Changes to a minibinder against a Hymenobacter bleomycin resistance protein

Target, bleomycin resistance protein from Hymenobacter: MVTPVFRILDYAQAVAFYVEWLGFRIDWADRPAGAPAYLQVARADVVLHLSGHPSDGALGSLARAEVQGLLAFHHQLLRQPHAFVAPVLARAEWNERVLEMTVTDPFGNRVVFCEPAGLYP

Starting binder: NFLTDLIAYIRQRAAERGISADLRPFFIQLAQATRRRDEGAFLRTLENNRDVRFSREEAEELLRAMRRAQQ

The two are predicted to dock like this:
């Protein structure tokens, strides 16, 4: 199992994006006063670490995550009043039988949620 | 939740002892042991940390607290 580490610059903005909008839960958080935060967030079997520590990488990392129910997830995100950037659900350019939805957090990190077109006619 | 509270407790203990080491690997190991429900790894991680040492008795008390939190 691989857990991507995404750089963040602001804990509250990260929580608004990942938890409040995308529906991740906080599994645990390290939030010392006056120092960078580090936390684990998860949605179903998608697990990320979010790090305020500059040593943990550059801004703008990318991860791909296979999910189930991507159409419903996309619809849910569009209904919420706190949409950051309206996500687009589209067929992948490299394989028309794969649905993709890319989200970009306030720090430039991207998650490409994807779902193979399994039993669709 | 339990892990967030445990992390805060460990940081307070480290501050009382003047420890400035990077504790993030320690927290990650504790979280992994908890997720896997590996009680032996949980105890070993607590007892073996060179910076914020826990006695066996202290580690067993924290393990009991973790068990209660997972109910």
């Amino acid at each position: 199992m691989v857990t991507p580490v995404f750089r963040i610059l602001d804990y509250a903005q990260a929580v608004a994006f990942y938890v409040e909008w995308l529906g991740f839960r906080i599994d645990w958080a390290d939030r010392p006063a006056g120092a960078p935060a580090y936390l684990q967030v998860a949605r179903a079997d998608v697990v990320l670490h979010l790090s305020g520590h500059p040593s943990d990488g550059a801004l703008g990392s990318l991860a791909r995550a296979e999910v189930q129910g991507l159409l419903a997830f996309h619809h849910q995100l569009l209904r919420q009043p706190h949409a950051f950037v309206a996500p687009v659900l589209a067929r992948a350019e490299w394989n028309e039988r794969v649905l993709e939805m890319t989200v970009t957090d306030p720090f430039g990190n991207r998650v490409v949620f994807c779902e193979p077109a399994g039993l669709y006619p | 939740n339990f892990l967030t509270d445990l992390i805060a407790y460990i940081r307070q203990r480290a501050a009382e002892r003047g420890i400035s080491a990077d504790l993030r690997p320690f927290f990650i190991q504790l979280a992994q042991a908890t997720r896997r429900r590996d009680e032996g790894a949980f105890l070993r991680t607590l007892e073996n940390n060179r910076d914020v040492r826990f006695s066996r008795e202290e580690a067993e008390e924290l393990l009991r607290a973790m068990r209660r939190a997972q109910q």

All structures and effects on binding described here are computed predictions, not measurements.

Round 1. T4Q+I7F+I28G. In the binder's first helix, Thr4 hydrogen-bonds to the backbone of target Ala29, and Ile7 rests against target Trp28 and Asp30. In its second helix, Ile28 meets target Trp28, Tyr38 and His49. Predicted affinity falls far below that of the starting design, with no reliable bound structure. Glycine is a likely cause, since it removes packing against aromatic rings and tends to destabilize helices.

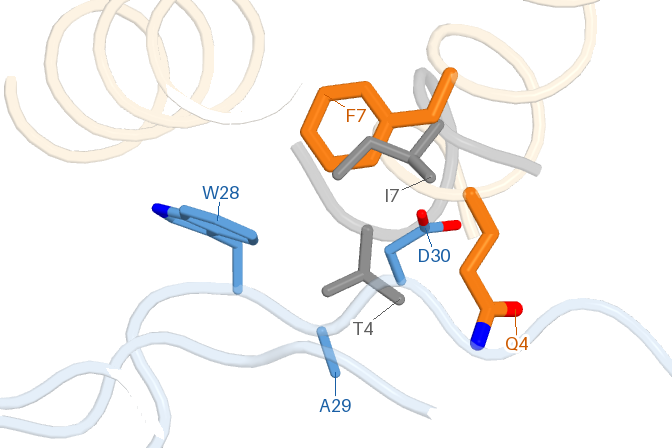
I7F and T4Q beside target Trp28, Ala29 and Asp30, with old side chains gray, new ones orange and target residues blue. These views use one predicted model apiece and draw its polar contacts as dashes; only those that persist from model to model count as bonds in the text.

Round 2. I7Y+R24Q+F27Q. Binder Ile7 touches target Trp28 and Asp30. On the second helix, Arg24 lies against target Tyr38 and His53 and forms a salt bridge with Asp56, while binder Phe27 meets target Asp30. Computed binding goes down sharply, so the starting design stays. The variant cannot be placed with confidence, perhaps because glutamine supplies neither the lost charge nor the lost ring.

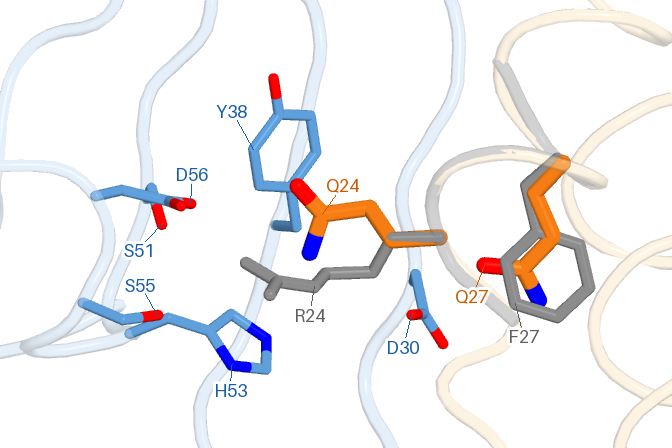
R24Q and F27Q, overlaid on the earlier pose, near target Asp30, Tyr38, His53 and Asp56.

Round 3. I7F+A8R+R35N. Binder Ile7 contacts target Trp28 and Asp30, binder Ala8 has no steady partner, and Arg35 on the second helix grazes target Met1. Predicted affinity is about the same, and the changes are not kept. Phe7 touches only target Trp28, while Arg8 and Asn35 make no lasting contact. Phenylalanine seems tolerable here, which points to the other changes as the trouble in round 1.

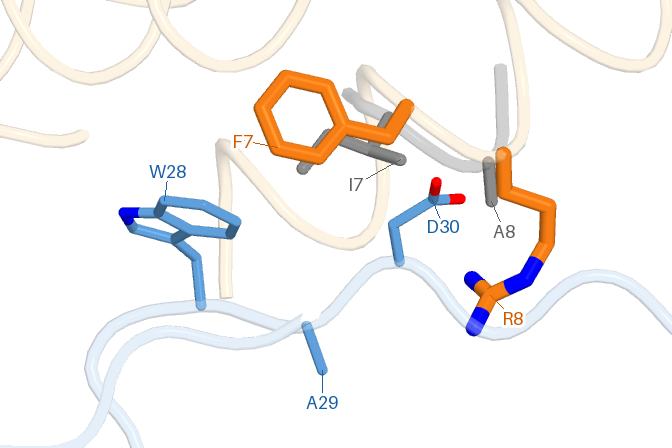
I7F and A8R with target Trp28, Ala29 and Asp30.

Round 4. R24Y+F26L+I28V. Binder Arg24 contacts target Tyr38, His53 and Asp56, binder Ile28 meets target Trp28, Tyr38 and His49, and binder Phe26 has no steady target contact. The variant is predicted to bind more tightly and becomes the best design so far. Tyr24 lies against the same residues as the arginine, with a hydrogen bond to target Asp56 replacing the salt bridge. Val28 keeps the isoleucine's partners, and Leu26 has none. Binder Phe27 now also reaches target Trp28, while Thr4 loses its hydrogen bond. A ring at 24 and less bulk at 28 may seat the second helix better, though their effects are not separated.

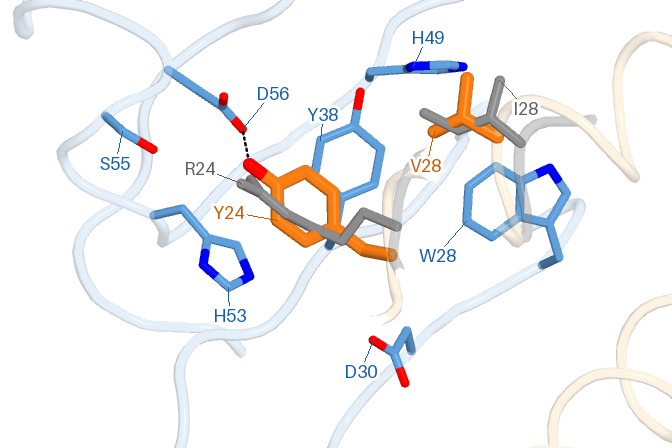
R24Y and I28V with target Trp28, Tyr38, His49, His53 and Asp56.

Round 5. R11K+F27M+R35M. Arg11, on the binder's first helix, forms a salt bridge with target Asp30 and leans on Pro32. Binder Phe27 covers target Trp28 and Asp30, and binder Arg35 touches target Met1. Predicted affinity falls steeply, and no dependable complex emerges. Lysine keeps the charge and methionine the hydrophobicity, so side-chain shape may matter at one or both of positions 11 and 27.

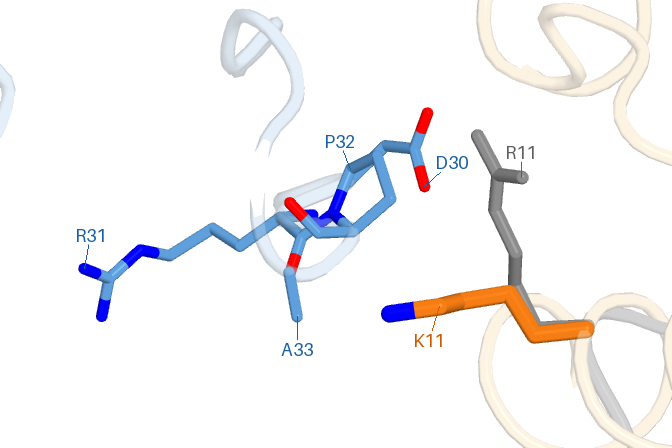
R11K, overlaid on the earlier pose, near target Asp30 and Pro32.

Round 6. I7K+R11Y+Y24N. Binder Ile7 sits against target Trp28, Arg11 against target Asp30 and Pro32, and Tyr24 against target Tyr38, His53 and Asp56. Computed binding goes far down, leaving the binder's position uncertain. A charge at a hydrophobic contact, a lost salt bridge and a lost ring could each contribute.

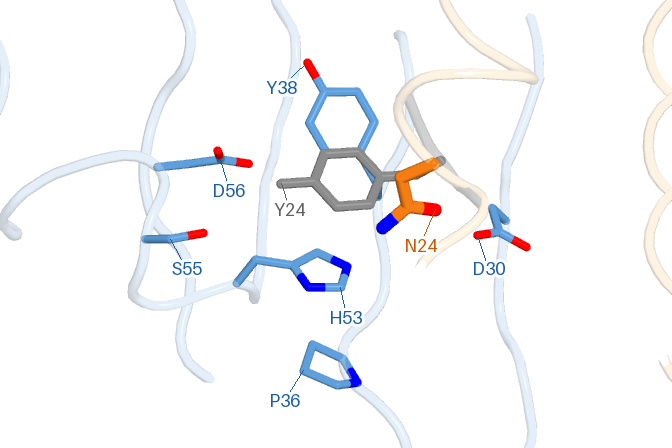
Y24N, overlaid on the earlier pose, near target Tyr38, His53 and Asp56.

Round 7. R11Y+D22T. Binder Arg11 pairs with target Asp30, while Asp22, in the loop before the second helix, just brushes target His53. This design is predicted to bind much more weakly and has no trustworthy bound arrangement. Since Asp22 is peripheral, losing the positive charge beside target Asp30 is the likelier cause, though an effect on the loop remains possible.

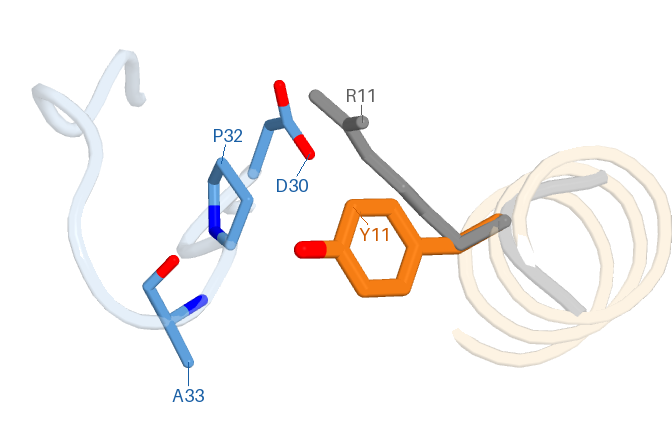
R11Y, overlaid on the earlier pose, near target Asp30, Pro32 and Ala33.

Round 8. I7A+Y24H+V28I. Binder Ile7 and Val28 both touch target Trp28, and binder Tyr24 hydrogen-bonds to target Asp56. There is a large fall in predicted affinity, and the new contacts cannot be assigned. Isoleucine at 28 fits in the starting design, so suspicion rests more on alanine's reduced packing and histidine's shorter reach.

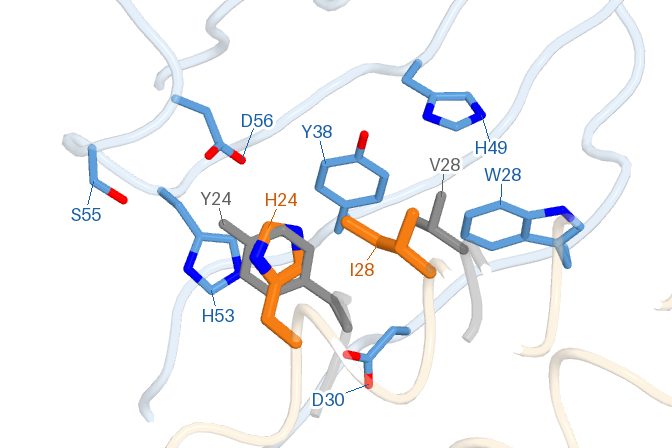
Y24H and V28I with target Trp28, Tyr38, His49, His53 and Asp56.

Round 9. I19V+A31S. Binder Ile19 sits in a loop without steady target contact, and Ala31 on the second helix rests against target Trp28. Computed binding goes up, and both changes are carried forward. Ser31 keeps the packing and adds a hydrogen bond to target Trp28, while Val19 stays out of the interface. A small hydroxyl group suits the polar edge of a tryptophan and plausibly explains the gain, although A31S is not tested alone.

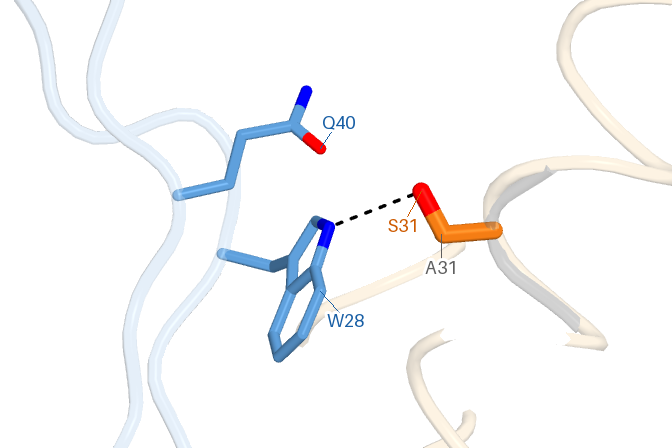
A31S with target Trp28 and Gln40.

Round 10. R11K+S31L+R35V. Binder Arg11 pairs with target Asp30, Ser31 hydrogen-bonds to target Trp28, and Arg35 meets target Met1. Against the best design so far, predicted affinity falls sharply. No convincing complex is modelled. Leucine cannot make serine's hydrogen bond and may crowd the tryptophan, and lysine may again be a poor substitute for arginine.

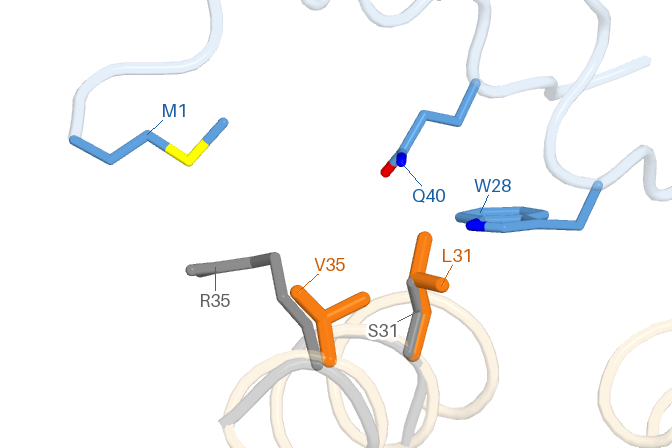
S31L and R35V, overlaid on the earlier pose, near target Met1, Trp28 and Gln40.

Round 11. I7V+F27H. Binder Ile7 and Phe27 both lie against target Trp28, and Phe27 also meets target Asp30. The pair sends computed binding far down, with no reliable placement. A shorter side chain at 7 and a more polar ring at 27 probably weaken the hydrophobic cover around the tryptophan.

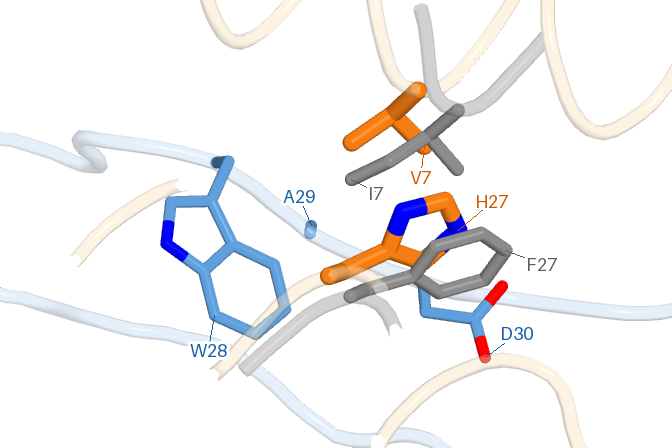
I7V and F27H with target Trp28, Ala29 and Asp30.

Round 12. Y24R+V28I+S31A. These changes restore starting residues where binder Tyr24 hydrogen-bonds to target Asp56 and binder Val28 and Ser31 contact target Trp28. The result is predicted to bind much more weakly. The starting contacts return: Arg24 forms its salt bridge, Thr4 bonds to target Ala29, and Ile7 reaches target Asp30. Target Trp28 still touches binder Ile28 and Ala31 but loses Phe27 and the serine's hydrogen bond. This suggests that the tyrosine and closer engagement of Trp28 together outweigh the recovered contacts.

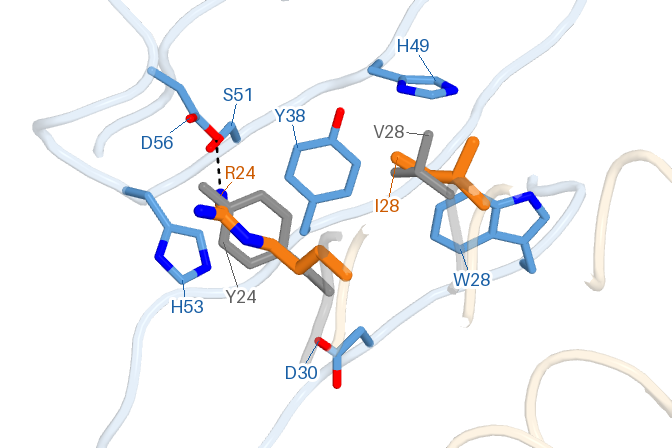
Y24R and V28I with target Trp28, Tyr38, His49, His53 and Asp56.

Round 13. R11K+Y24A+F27R. Binder Arg11 and Phe27 share target Asp30, Phe27 also covers target Trp28, and Tyr24 spans target Tyr38, His53 and Asp56. Predicted affinity falls a long way, and the bound geometry is unclear. Removing both rings likely strips away much of the second helix's packing, on top of any cost from lysine.

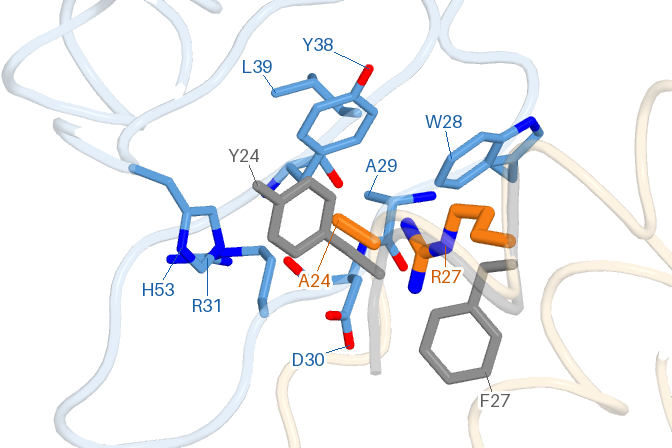
Y24A and F27R, overlaid on the earlier pose, near target Trp28, Asp30, Tyr38 and His53.

Round 14. D22A+Y24I+R35V. Binder Asp22 skims target His53, Tyr24 contacts target Tyr38, His53 and Asp56, and Arg35 touches target Met1. Computed binding goes down. Ile24 meets target Asp30 and Tyr38 but misses His53 and Asp56, and Ala22 and Val35 have no steady partners. Binder Thr4 and Ile7 regain their starting contacts, while Phe27 loses target Trp28 and Val28 loses target Tyr38. Lacking tyrosine's reach and hydroxyl, isoleucine may let the binder settle less favorably.

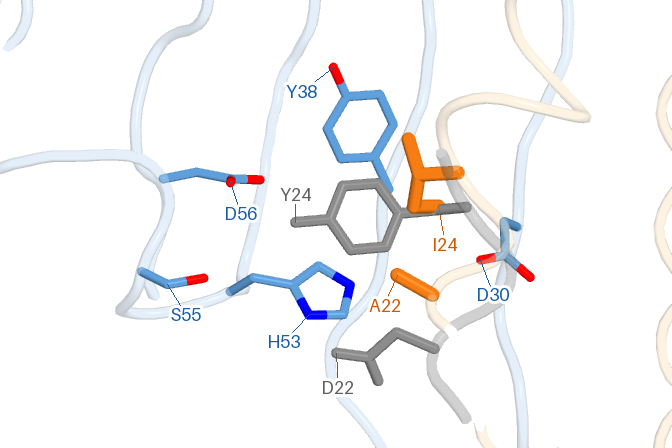
Y24I and D22A with target Asp30, Tyr38, His53 and Asp56.

Round 15. R11A+Y24F+F27V. Binder Arg11 pairs with target Asp30, Tyr24 bonds to target Asp56, and Phe27 lies over target Trp28 and Asp30. The variant is predicted to bind far more weakly and finds no well-defined position. The salt bridge, the hydroxyl and the ring at 27 go together, so the hydroxyl's own worth remains unknown.

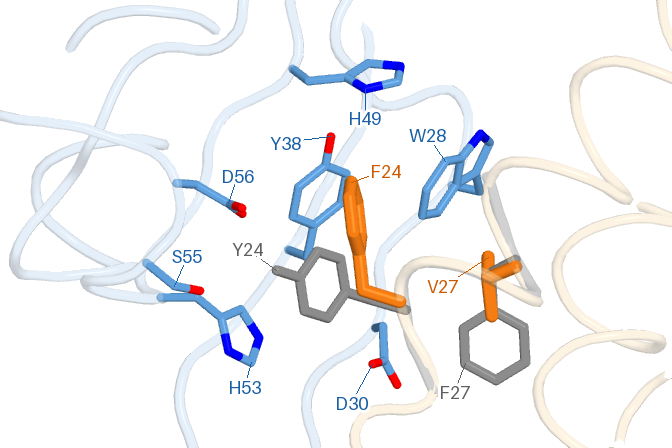
Y24F and F27V, overlaid on the earlier pose, near target Trp28, Asp30, Tyr38 and Asp56.

Round 16. Y24L+F27K+S31L. Binder Tyr24 and Ser31 hydrogen-bond to target Asp56 and Trp28 respectively, and binder Phe27 also touches that tryptophan. Computed binding goes down steeply, without a dependable model of the complex. Neither leucine side chain can hydrogen-bond, and lysine probably replaces the ring poorly even with target Asp30 nearby.

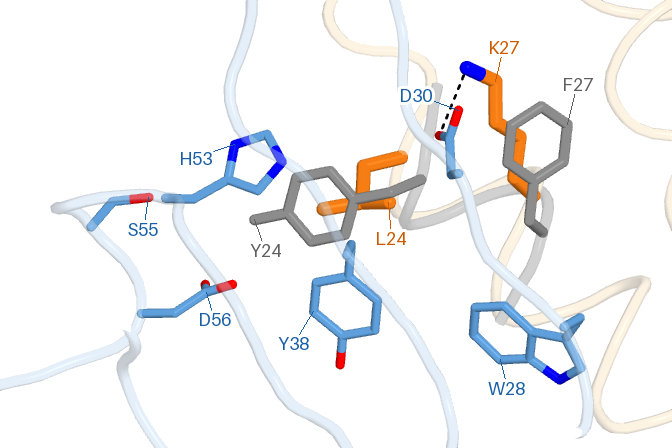
Y24L and F27K with target Trp28, Asp30, Tyr38 and Asp56.

Round 17. L3M+R35S+E47M. Leu3 on the binder's first helix contacts target Trp28, Arg35 touches target Met1, and Glu47 on the third helix has no steady target contact. Predicted affinity rises, making this the best design so far. Met3 still lies against target Trp28, while Ser35 and Met47 make no lasting contact. Flexible methionine may fit the ring better, but the contacts do not explain the gain or single out a change.

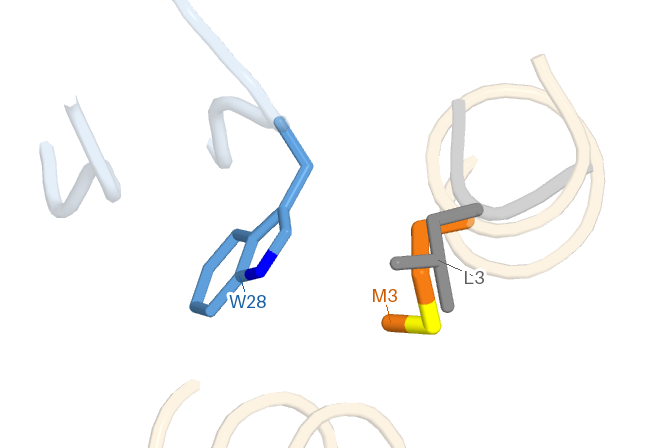
L3M with target Trp28.

Round 18. R11Y+D22Q+F27H. Binder Arg11 and Phe27 both meet target Asp30, Phe27 also meets target Trp28, and Asp22 grazes target His53. Computed binding goes far down, and the interface cannot be modelled reliably. R11Y and F27H also accompany losses in rounds 7 and 11, consistent with a need for the salt bridge and a nonpolar ring.

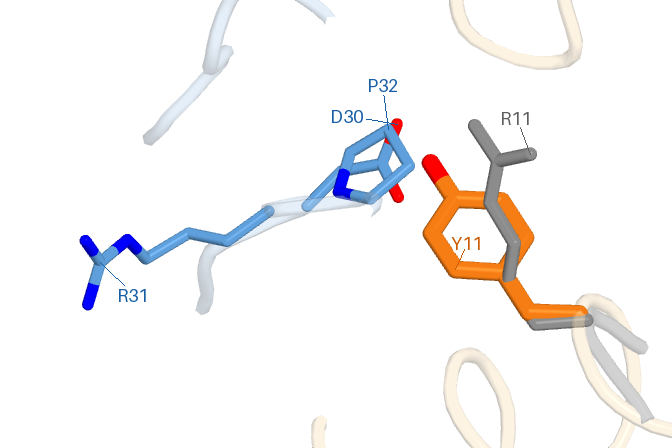
R11Y, overlaid on the earlier pose, near target Asp30, Arg31 and Pro32.

Round 19. R11M+V28T. Binder Arg11 contacts target Asp30 and Pro32, and Val28 sits against target Trp28, Tyr38 and His49. Predicted affinity falls sharply, with no credible bound structure. Both replacements are similar in size to the originals, so the lost charge at 11 or the added polarity at 28 is the probable cause.

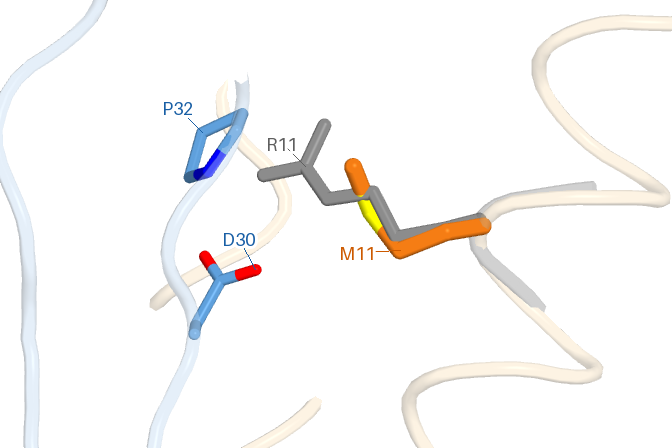
R11M, overlaid on the earlier pose, near target Asp30 and Pro32.

The best design overall comes from round 17. It carries L3M+I19V+R24Y+F26L+I28V+A31S+R35S+E47M, has a confidently modelled interface, and is predicted to bind much more tightly than the starting design.

Final binder: NFMTDLIAYIRQRAAERGVSADLYPLFVQLSQATSRRDEGAFLRTLMNNRDVRFSREEAEELLRAMRRAQQ

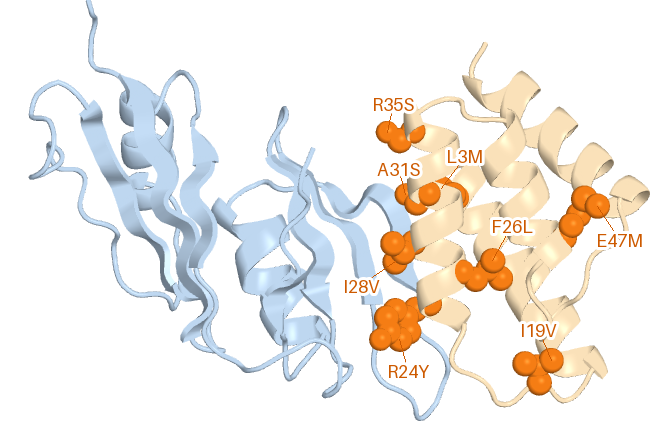
The final complex, with the target pale blue, the binder pale orange and side chains that differ from the start as orange spheres.

The predictions favor a binder that surrounds Trp28 on the target's strands with hydrophobic side chains: methionine or leucine at 3, isoleucine at 7, phenylalanine at 27, and a compact valine at 28 that also reaches target Tyr38 and His49. Position 31 suits a small residue, with serine adding a hydrogen bond. Around this patch, they favor binder Arg11 paired with target Asp30, and binder Tyr24 lying against target Tyr38 and His53 while bonding to Asp56. Binder Asn1 bonds to the backbone of target Asp27, but its importance is untested. The contacts of binder Thr4 and Arg35 appear dispensable.

The same predictions argue against replacing binder Arg11 (even with lysine), Tyr24 or Phe27. They also disfavor a smaller or charged residue at 7, glycine or threonine at 28, and a bulky leucine at 31. Because every round combines changes, each of these preferences is an inference.